How does a small antibody domain grip a surface that is greasy, charged and polar all at once? That is the problem posed by this site on ClpS, the Clp protease adaptor, here from the Bacteroidota/Chlorobiota group. Its helices display phenylalanines among glutamates, histidines and an arginine, and beside them runs a loop rich in acidic residues. Covering nonpolar surface is generally favorable, but any polar group cut off from water along the way needs a new partner.

The target sequence is: MTQANKPASTEETLELEDVETSASEPWRVILYNDEDHTFEEVIAQLIKAIQCTREKASQLTFEVHHHGSAVVYEGEFDKALRVKAILEEIDLITEIKG

The binder is a nanobody, and it starts as: EVQLVESGGGLVQPGGSLRLSCAASGRVSFDRYAAWYRQAPGKGRELVAGIDTAGNKFYADSVKGRFTISRDNAKNTLYLQMNSLRPEDTAVYYCVAFQPPDSSGYGNIGTAIDYWGQGTLVTVSS

Predicted complex (target, then binder):
Amino acid sequence: MTQANKPASTEETLELEDVETSASEPWRVILYNDEDHTFEEVIAQLIKAIQCTREKASQLTFEVHHHGSAVVYEGEFDKALRVKAILEEIDLITEIKG
Amino acid sequence: EVQLVESGGGLVQPGGSLRLSCAASGRVSFDRYAAWYRQAPGKGRELVAGIDTAGNKFYADSVKGRFTISRDNAKNTLYLQMNSLRPEDTAVYYCVAFQPPDSSGYGNIGTAIDYWGQGTLVTVSS
């Protein structure tokens, strides 16, 4: 954010805006439905894994229930791996797709 | 026999308001997880708003600040107050109630039983 200061970051800002290849091909973490976890267990683990609000975690959990799966994270591969690992701490079923 | 019956849909101009109701009968109640979904023509069903067992509410980003989910335990009825309606809110709106297969409250994510209403059409158009 350059609103408070200046513009050595301008080129980085341009690079971020122009890094559409990262944005157009983000790594996705998919969470799959299962019969072994309660809604509350999944919500709590999502909050831990992606550091989202309970509202967002609830939305994702309902999506997993209703649609069989949900994309719970899109972004950098290193963070996708950490998200997957945290979700799998309680044996949730996940996949990373690129 | 379990039935969920939505009502309150209709034609409304942009900026208008509607209140949807969903009455449950039989063994289903709205005192657990309950939600409103909608389906626009040519699209899949999407979550609009939900309410959990403790009464915490959650909303799709597209409706936050405009829609309010609520329930009335005495009437076994779920509501959706829709304000500041936009043409993109045009859809068939469905209520859903979750019935656990056991006494645990809402069951596991793969075993909870969903009861869906038949839908009520909301059209937002000049």
């Amino acid at each position: 954010m350059t609103q408070a200061n200046k513009p050595a970051s301008t080129e980085e800002t341009l690079e971020l805006e122009d890094v559409e290849t990262s944005a157009s091909e983000p790594w996705r973490v998919i969470l799959y439905n299962d019969e072994d976890h309660t809604f509350e267990e999944v919500i709590a683990q999502l909050i831990k894994a992606i550091q989202c609000t309970r509202e967002k975690a609830s939305q994702l959990t309902f999506e997993v229930h209703h649609h069989g799966s949900a994309v719970v994270y899109e972004g950098e591969f290193d963070k996708a791996l950490r998200v997957k690992a945290i979700l799998e701490e309680i044996d949730l079923i996940t996949e990373i797709k690129g | 026999e379990v039935q969920l019956v939505e009502s309150g849909g209709g034609l409304v101009q942009p900026g208008g308001s509607l209140r949807l109701s969903c009455a449950a009968s039989g063994r289903v109640s709205f005192d657990r997880y309950a939600a409103w979904y909608r389906q626009a023509p040519g699209k899949g069903r999407e979550l609009v708003a939900g309410i959990d067992t403790a009464g915490n509410k959650f909303y799709a980003d597209s409706v936050k600040g405009r829609f309010t989910i609520s329930r009335d335990n005495a009437k076994n009825t779920l509501y959706l107050q829709m304000n500041s309606l936009r043409p993109e809110d045009t859809a068939v709106y469905y209520c859903v109630a979750f019935q656990p297969p056991d006494s645990s409250g809402y069951g596991n994510i793969g075993t909870a039983i969903d009861y869906w209403g038949q839908g009520t059409l909301v059209t937002v158009s000049s």

Residues are numbered sequentially along each chain, so the nanobody's numbers do not follow a standard antibody scheme. Every structure and effect described here comes from a computed prediction of the interface, and none is measured. Each design makes one substitution in the baseline, the best nanobody so far, and is compared with it.

The first design puts serine in place of Asn56, in the nanobody's CDR2 loop, and is predicted to bind much more tightly. The asparagine only grazes the target's Arg54, whereas serine settles against both Arg54 and Glu55. Nearby, binder Asp52 gains a hydrogen bond to target Ser58, and binder Thr53 gains one to target Glu40, though some packing is lost elsewhere. The smaller side chain may let the whole loop seat better. Ser56 is carried forward.

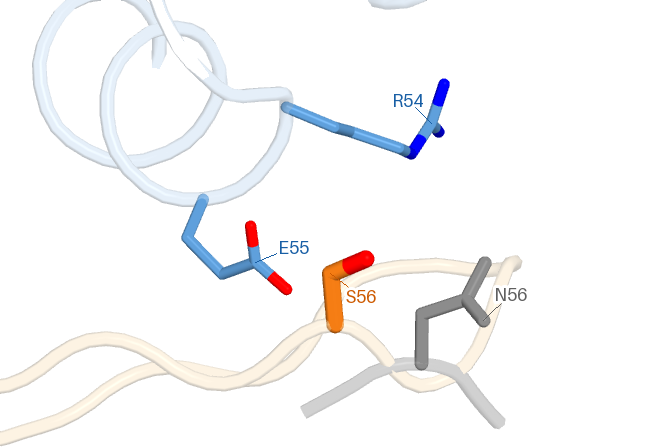
Serine (orange) in place of Asn56 (gray), with the target's Arg54 and Glu55 in blue. Only one of the repeated predictions is pictured each time, with dashes for its possible hydrogen bonds; some don't hold up in repeat predictions, and the text doesn't count them.

Threonine in place of Ile109, in CDR3, is predicted to weaken binding. Isoleucine nestles among the target's Asn33, Asp34, Phe39 and Val42, while hydrogen bonds involving its backbone tie it to His37 and His65. Threonine offers only a hydrogen bond to Asn33, and is probably too small and polar to fill this space. The baseline keeps Ile109.

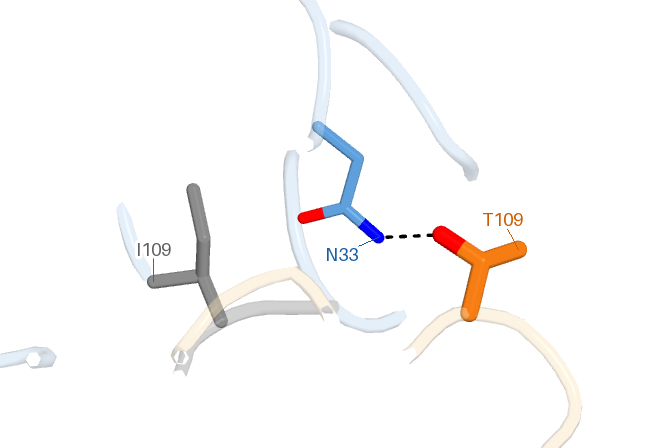
Threonine in place of Ile109 beside target Asn33, with the earlier binder overlaid on the new pose.

With leucine in place of Phe58, in CDR2, the nanobody is predicted to bind far more weakly. The phenylalanine ring lies across Ser58, Gln59 and Phe62 on a target helix. The leucine variant cannot be placed reliably on the target, so its contacts are unknown, but the result suggests that hydrophobicity alone is not enough here.

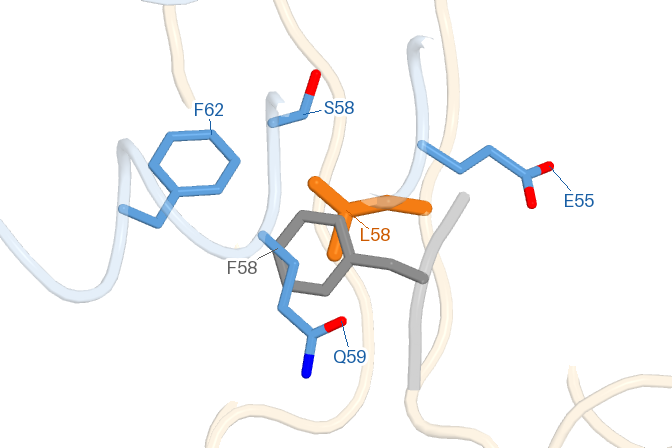
Leucine in place of Phe58, with target Glu55, Ser58, Gln59 and Phe62.

Asparagine in place of Phe58 is predicted to be very damaging. It touches the target's Glu55 and Gln59 but gives up Ser58 and Phe62, and the binder's Ala35, Ala54 and Ser56 lose packing too. A short amide seems a poor stand-in for a broad ring that can meet another aromatic side chain. Phe58 stays.

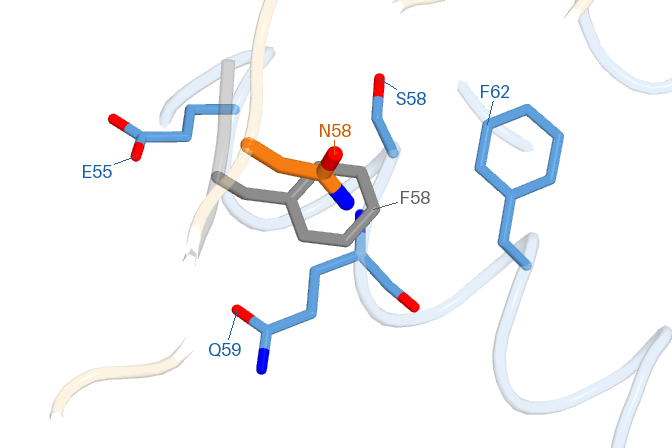
Asparagine in place of Phe58, near the target's Glu55, Ser58, Gln59 and Phe62.

In CDR3, serine in place of Asp114 is predicted to weaken binding sharply. The aspartate rests against target His65 and hydrogen-bonds to it, a natural pairing of a carboxylate with an imidazole ring. Serine is shorter and uncharged, which may explain the loss, although the modelled complex is too uncertain to show what it does instead.

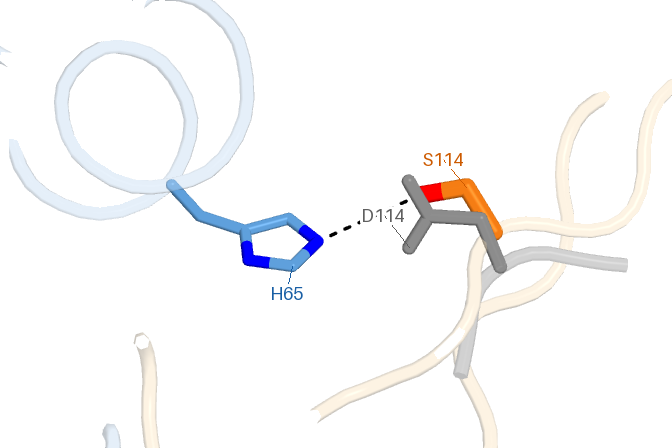
Serine in place of Asp114, with target His65.

The next design has methionine in place of Tyr33, in CDR1, and is predicted to bind more weakly. Methionine still contacts the target's Phe39 and Phe62, but it has no hydroxyl to repeat tyrosine's hydrogen bond to Glu40. Binder Thr53 also lets go of that glutamate, and binder Phe98 of target Phe39. Tyrosine appears to suit this spot because it serves both nonpolar and acidic neighbors.

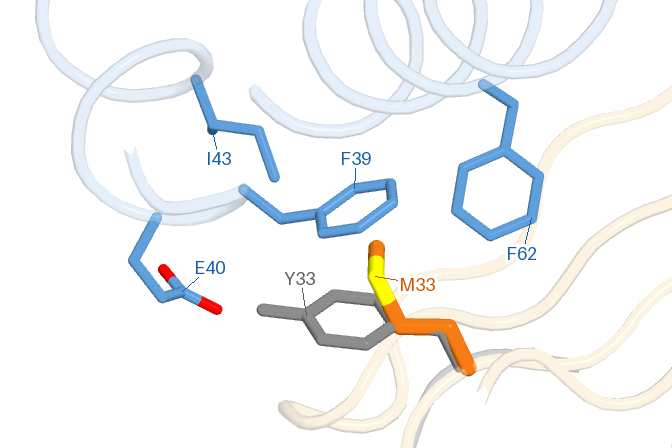
Methionine in place of Tyr33, among target Phe39, Glu40, Ile43 and Phe62.

Glutamate in place of Asp114 is predicted to be very harmful. It preserves the charge and the contacts with target His65, and even adds a hydrogen bond to His66. Elsewhere, however, target Phe39 loses its packing with binder Phe98 and its backbone hydrogen bond with binder Gly107. One reading is that the extra methylene pushes CDR3 out of position, at a cost the new bond cannot repay.

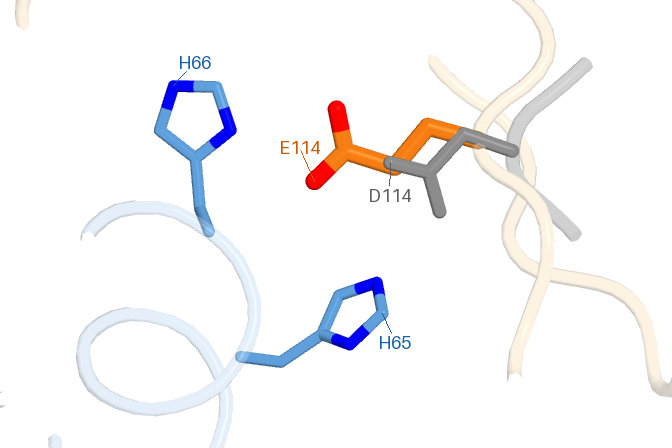
Glutamate in place of Asp114, beside the target's His65 and His66.

Putting alanine in place of Phe58 is predicted to weaken binding greatly. No trustworthy arrangement of the complex emerges, so there are no new contacts to inspect. Presumably a methyl group cannot cover the stretch of target Ser58, Gln59 and Phe62 that the ring spans.

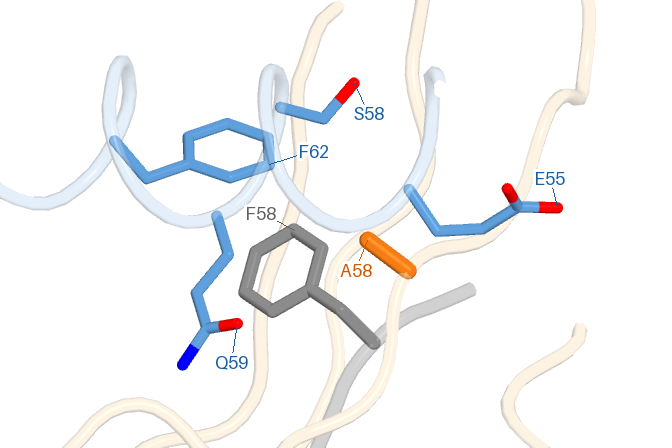
Alanine in place of Phe58, shown with target Glu55, Ser58, Gln59 and Phe62.

Valine in place of Gly107, in CDR3, is predicted to strengthen binding. Glycine meets target Phe39 through a hydrogen bond between their backbones. Valine keeps that bond and adds side-chain packing against the same residue, and its branched shape may also steady the loop. Binder Phe58 regains contact with target Glu55, while the binder's Thr53 and Ala112 loosen their hold on target Glu40 and Phe39, respectively. Val107 joins Ser56 in the baseline.

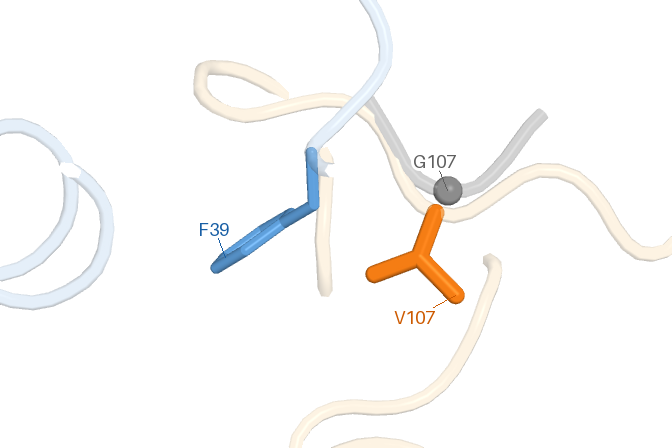
Valine in place of Gly107, with target Phe39.

One position along, tyrosine in place of Asn108 is predicted to be advantageous. Asparagine hydrogen-bonds to the backbone of target Glu35 and lies against His37 and Thr38. Tyrosine surrenders the bond but extends the packing to Asp36, so broader coverage of this target loop seems worth the exchange. This design becomes the baseline.

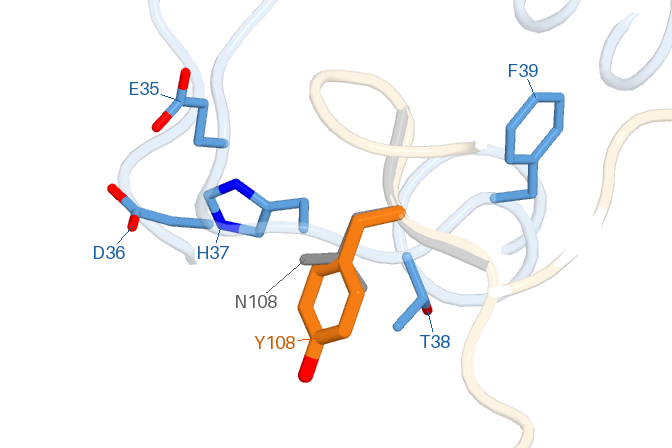
Tyrosine in place of Asn108, alongside target Glu35, Asp36, His37, Thr38 and Phe39.

Serine in place of Thr53, in CDR2, is predicted to be harmless, leaving binding about the same. Threonine only brushes the target's Glu40 and Arg54, while serine forms a hydrogen bond to Glu40. The bond brings no evident benefit, perhaps because water satisfies these groups just as well. The baseline retains Thr53.

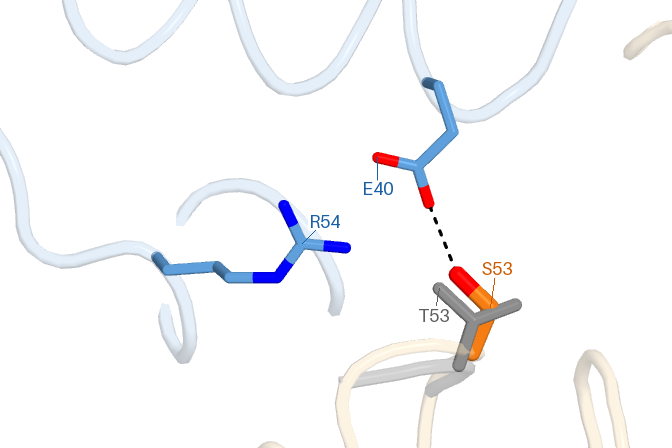
Serine in place of Thr53, near target Glu40 and Arg54.

A design with arginine in place of Ile109 is predicted to bind much more weakly. Arginine still reaches the target's Phe39 and Val42, keeps the backbone bond with His37 and hydrogen-bonds to Asn33. However, it loses the packing on Asn33 and Asp34 and the bond to His65. Binder Gly110 also loses its backbone bonds to target Asn33 and Asp34, and binder Tyr108 leaves target Asp36. The long, charged side chain probably pries the loops apart.

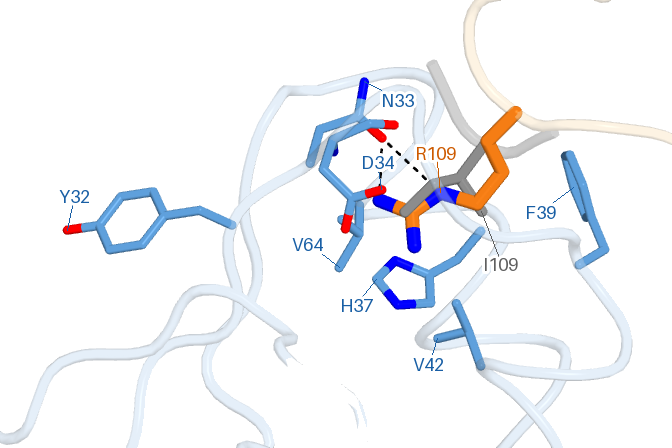
Arginine in place of Ile109, with target residues including Asn33, Asp34, His37, Phe39 and Val42.

Phenylalanine in place of Ala112, in CDR3, is predicted to be highly damaging. Alanine hardly reaches the target's Phe39 and His65, and the new ring packs against both. Yet binder Phe98 loses those very partners, and binder Ile109 loses its backbone bond to target Asn33. The added bulk appears to compete for space that the nanobody already uses, and Ala112 remains.

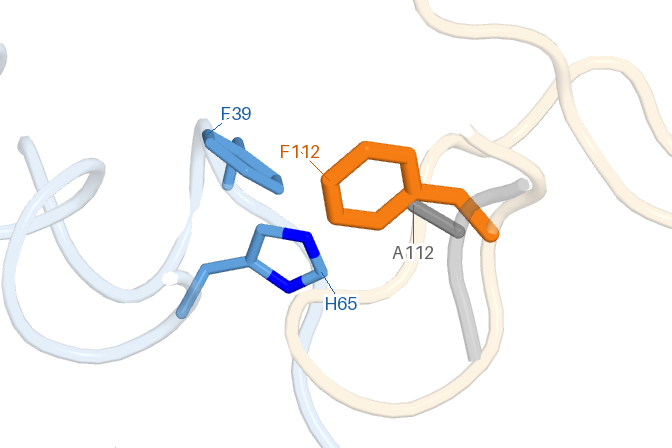
Phenylalanine in place of Ala112, with the target's Phe39 and His65.

Tyrosine in place of Thr53 is predicted to be tolerated, with essentially no change in binding. Threonine sits at the fringe of target Glu40 and Arg54, and even the much larger tyrosine merely skims Glu40. This position seems to contribute little, and the baseline is unchanged.

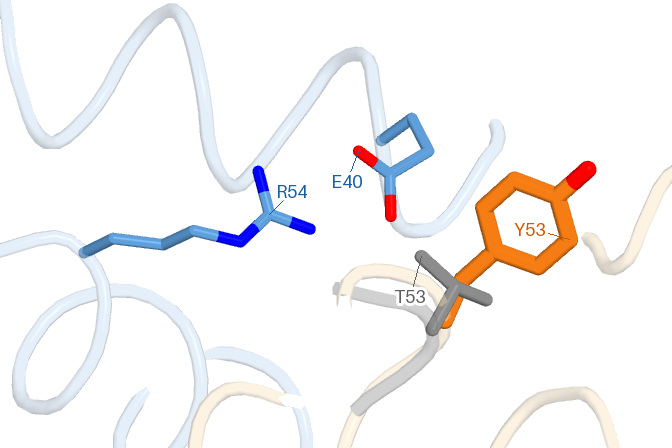
Tyrosine in place of Thr53, with target Glu40 and Arg54.

With isoleucine in place of Tyr33, the nanobody is predicted to bind more weakly. Like methionine, isoleucine maintains contact with target Phe39 and Phe62 but cannot hydrogen-bond to Glu40. The binder's Ala54 and Ser56 also slip off the target, although its Leu47 picks up target Gln59. The missing hydroxyl is a plausible shared cause for both results, and Tyr33 is kept.

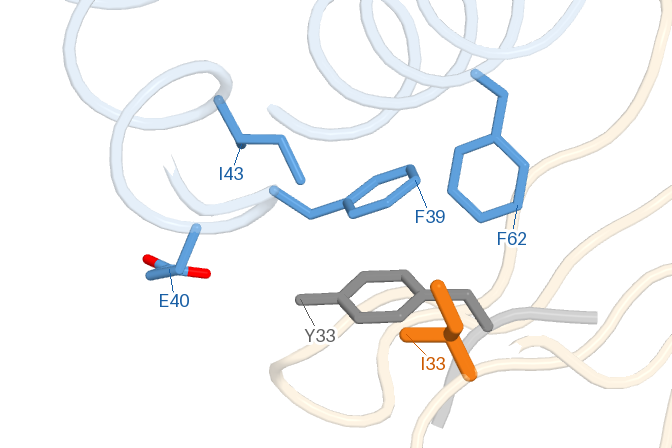
Isoleucine in place of Tyr33, among the target's Phe39, Glu40, Ile43 and Phe62.

Near the start of CDR3, isoleucine in place of Phe98 is predicted to be helpful. It retains the ring's contacts with target Phe39, Phe62 and His65 and reaches His66 as well. That histidine gains hydrogen bonds with the binder's Asp114 and framework Tyr37, while losing contact with framework Trp116. A more compact hydrophobic side chain may give these polar partners room to meet. Ile98 enters the baseline.

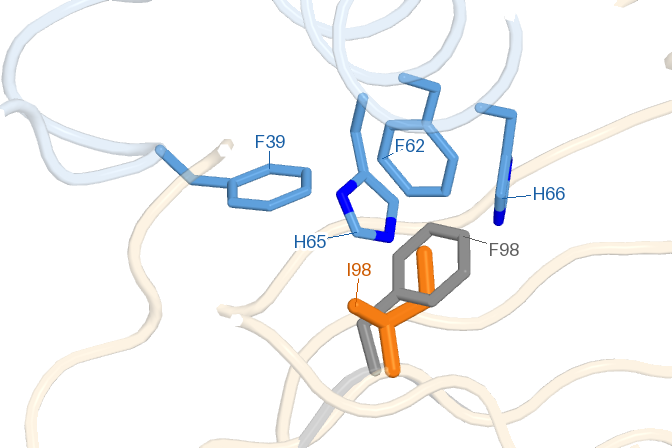
Isoleucine in place of Phe98, with target Phe39, Phe62, His65 and His66.

Arginine in place of Gly110, in CDR3, is predicted to be harmful. The backbone bonds to target Asn33 and Asp34 survive, and the new side chain lies against Asn33 and Glu35, while binder Thr111 loses its own contact with that glutamate. The contacts do not clearly explain the result, though glycine may adopt this loop's shape more easily. Gly110 stays.

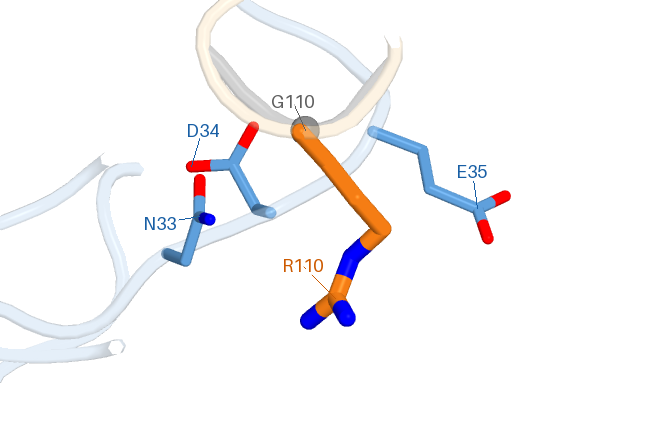
Arginine in place of Gly110, beside target Asn33, Asp34 and Glu35.

Leucine in place of Asp114 is predicted to weaken binding severely. In the current baseline, aspartate hydrogen-bonds to the target's His65 and His66. Leucine has a similar branched outline and still touches His65, but its side chain can form neither bond, and binder Ile98 loses contact with target His66. Shape without the polar chemistry appears insufficient.

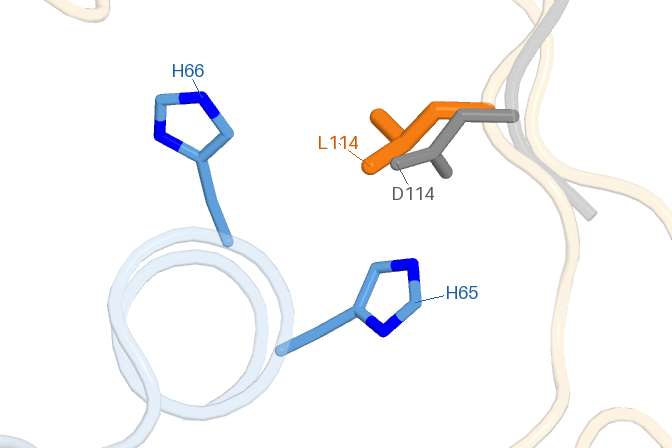
Leucine in place of Asp114, with target His65 and His66.

A design carrying tyrosine in place of Val107 is predicted to bind more weakly. The backbone bond with target Phe39 persists, but the packing against that residue disappears, and binder Ile98 no longer meets target His65. The large ring probably cannot tuck in where valine does, so the baseline keeps Val107.

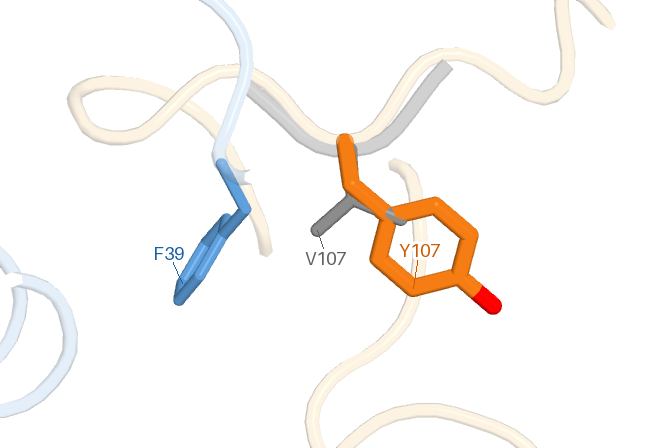
Tyrosine in place of Val107, next to target Phe39.

The best design overall combines Ser56, Ile98, Val107 and Tyr108. It is predicted to bind much more tightly than the starting nanobody, and its interface is modelled with confidence.

Its sequence is: EVQLVESGGGLVQPGGSLRLSCAASGRVSFDRYAAWYRQAPGKGRELVAGIDTAGSKFYADSVKGRFTISRDNAKNTLYLQMNSLRPEDTAVYYCVAIQPPDSSGYVYIGTAIDYWGQGTLVTVSS

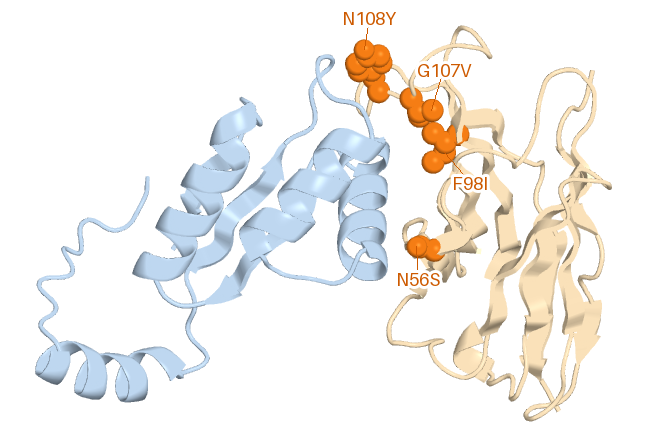
The whole final complex, with the target in pale blue, the binder in pale orange and the side chains that differ from the start as orange spheres.

For this target, the predictions favor well-fitted nonpolar cover over its Phe39 and Phe62. On the binder, that means an aromatic ring at position 58, branched hydrophobic side chains at 98, 107 and 109, and a tyrosine at 33 that touches both rings while hydrogen-bonding to target Glu40. The target's His65 and His66 are best served by aspartate at binder position 114, where both length and polar chemistry seem to matter.

Along the target's acidic loop, the predictions favor close backbone pairing through the binder's Ile109 and Gly110, with a broad tyrosine at 108. Small residues suit binder positions 56 and 112, while 53 accepts each side chain tried. The things to avoid are removing the ring at 58, replacing Asp114, trading Tyr33 for a purely nonpolar residue, adding bulk at 112 or a large ring at 107, and putting a polar residue at 109 or arginine at 110. Above all, the predictions favor side chains that fit in with their neighbors, since a new contact can cost more in the surrounding interface than it brings.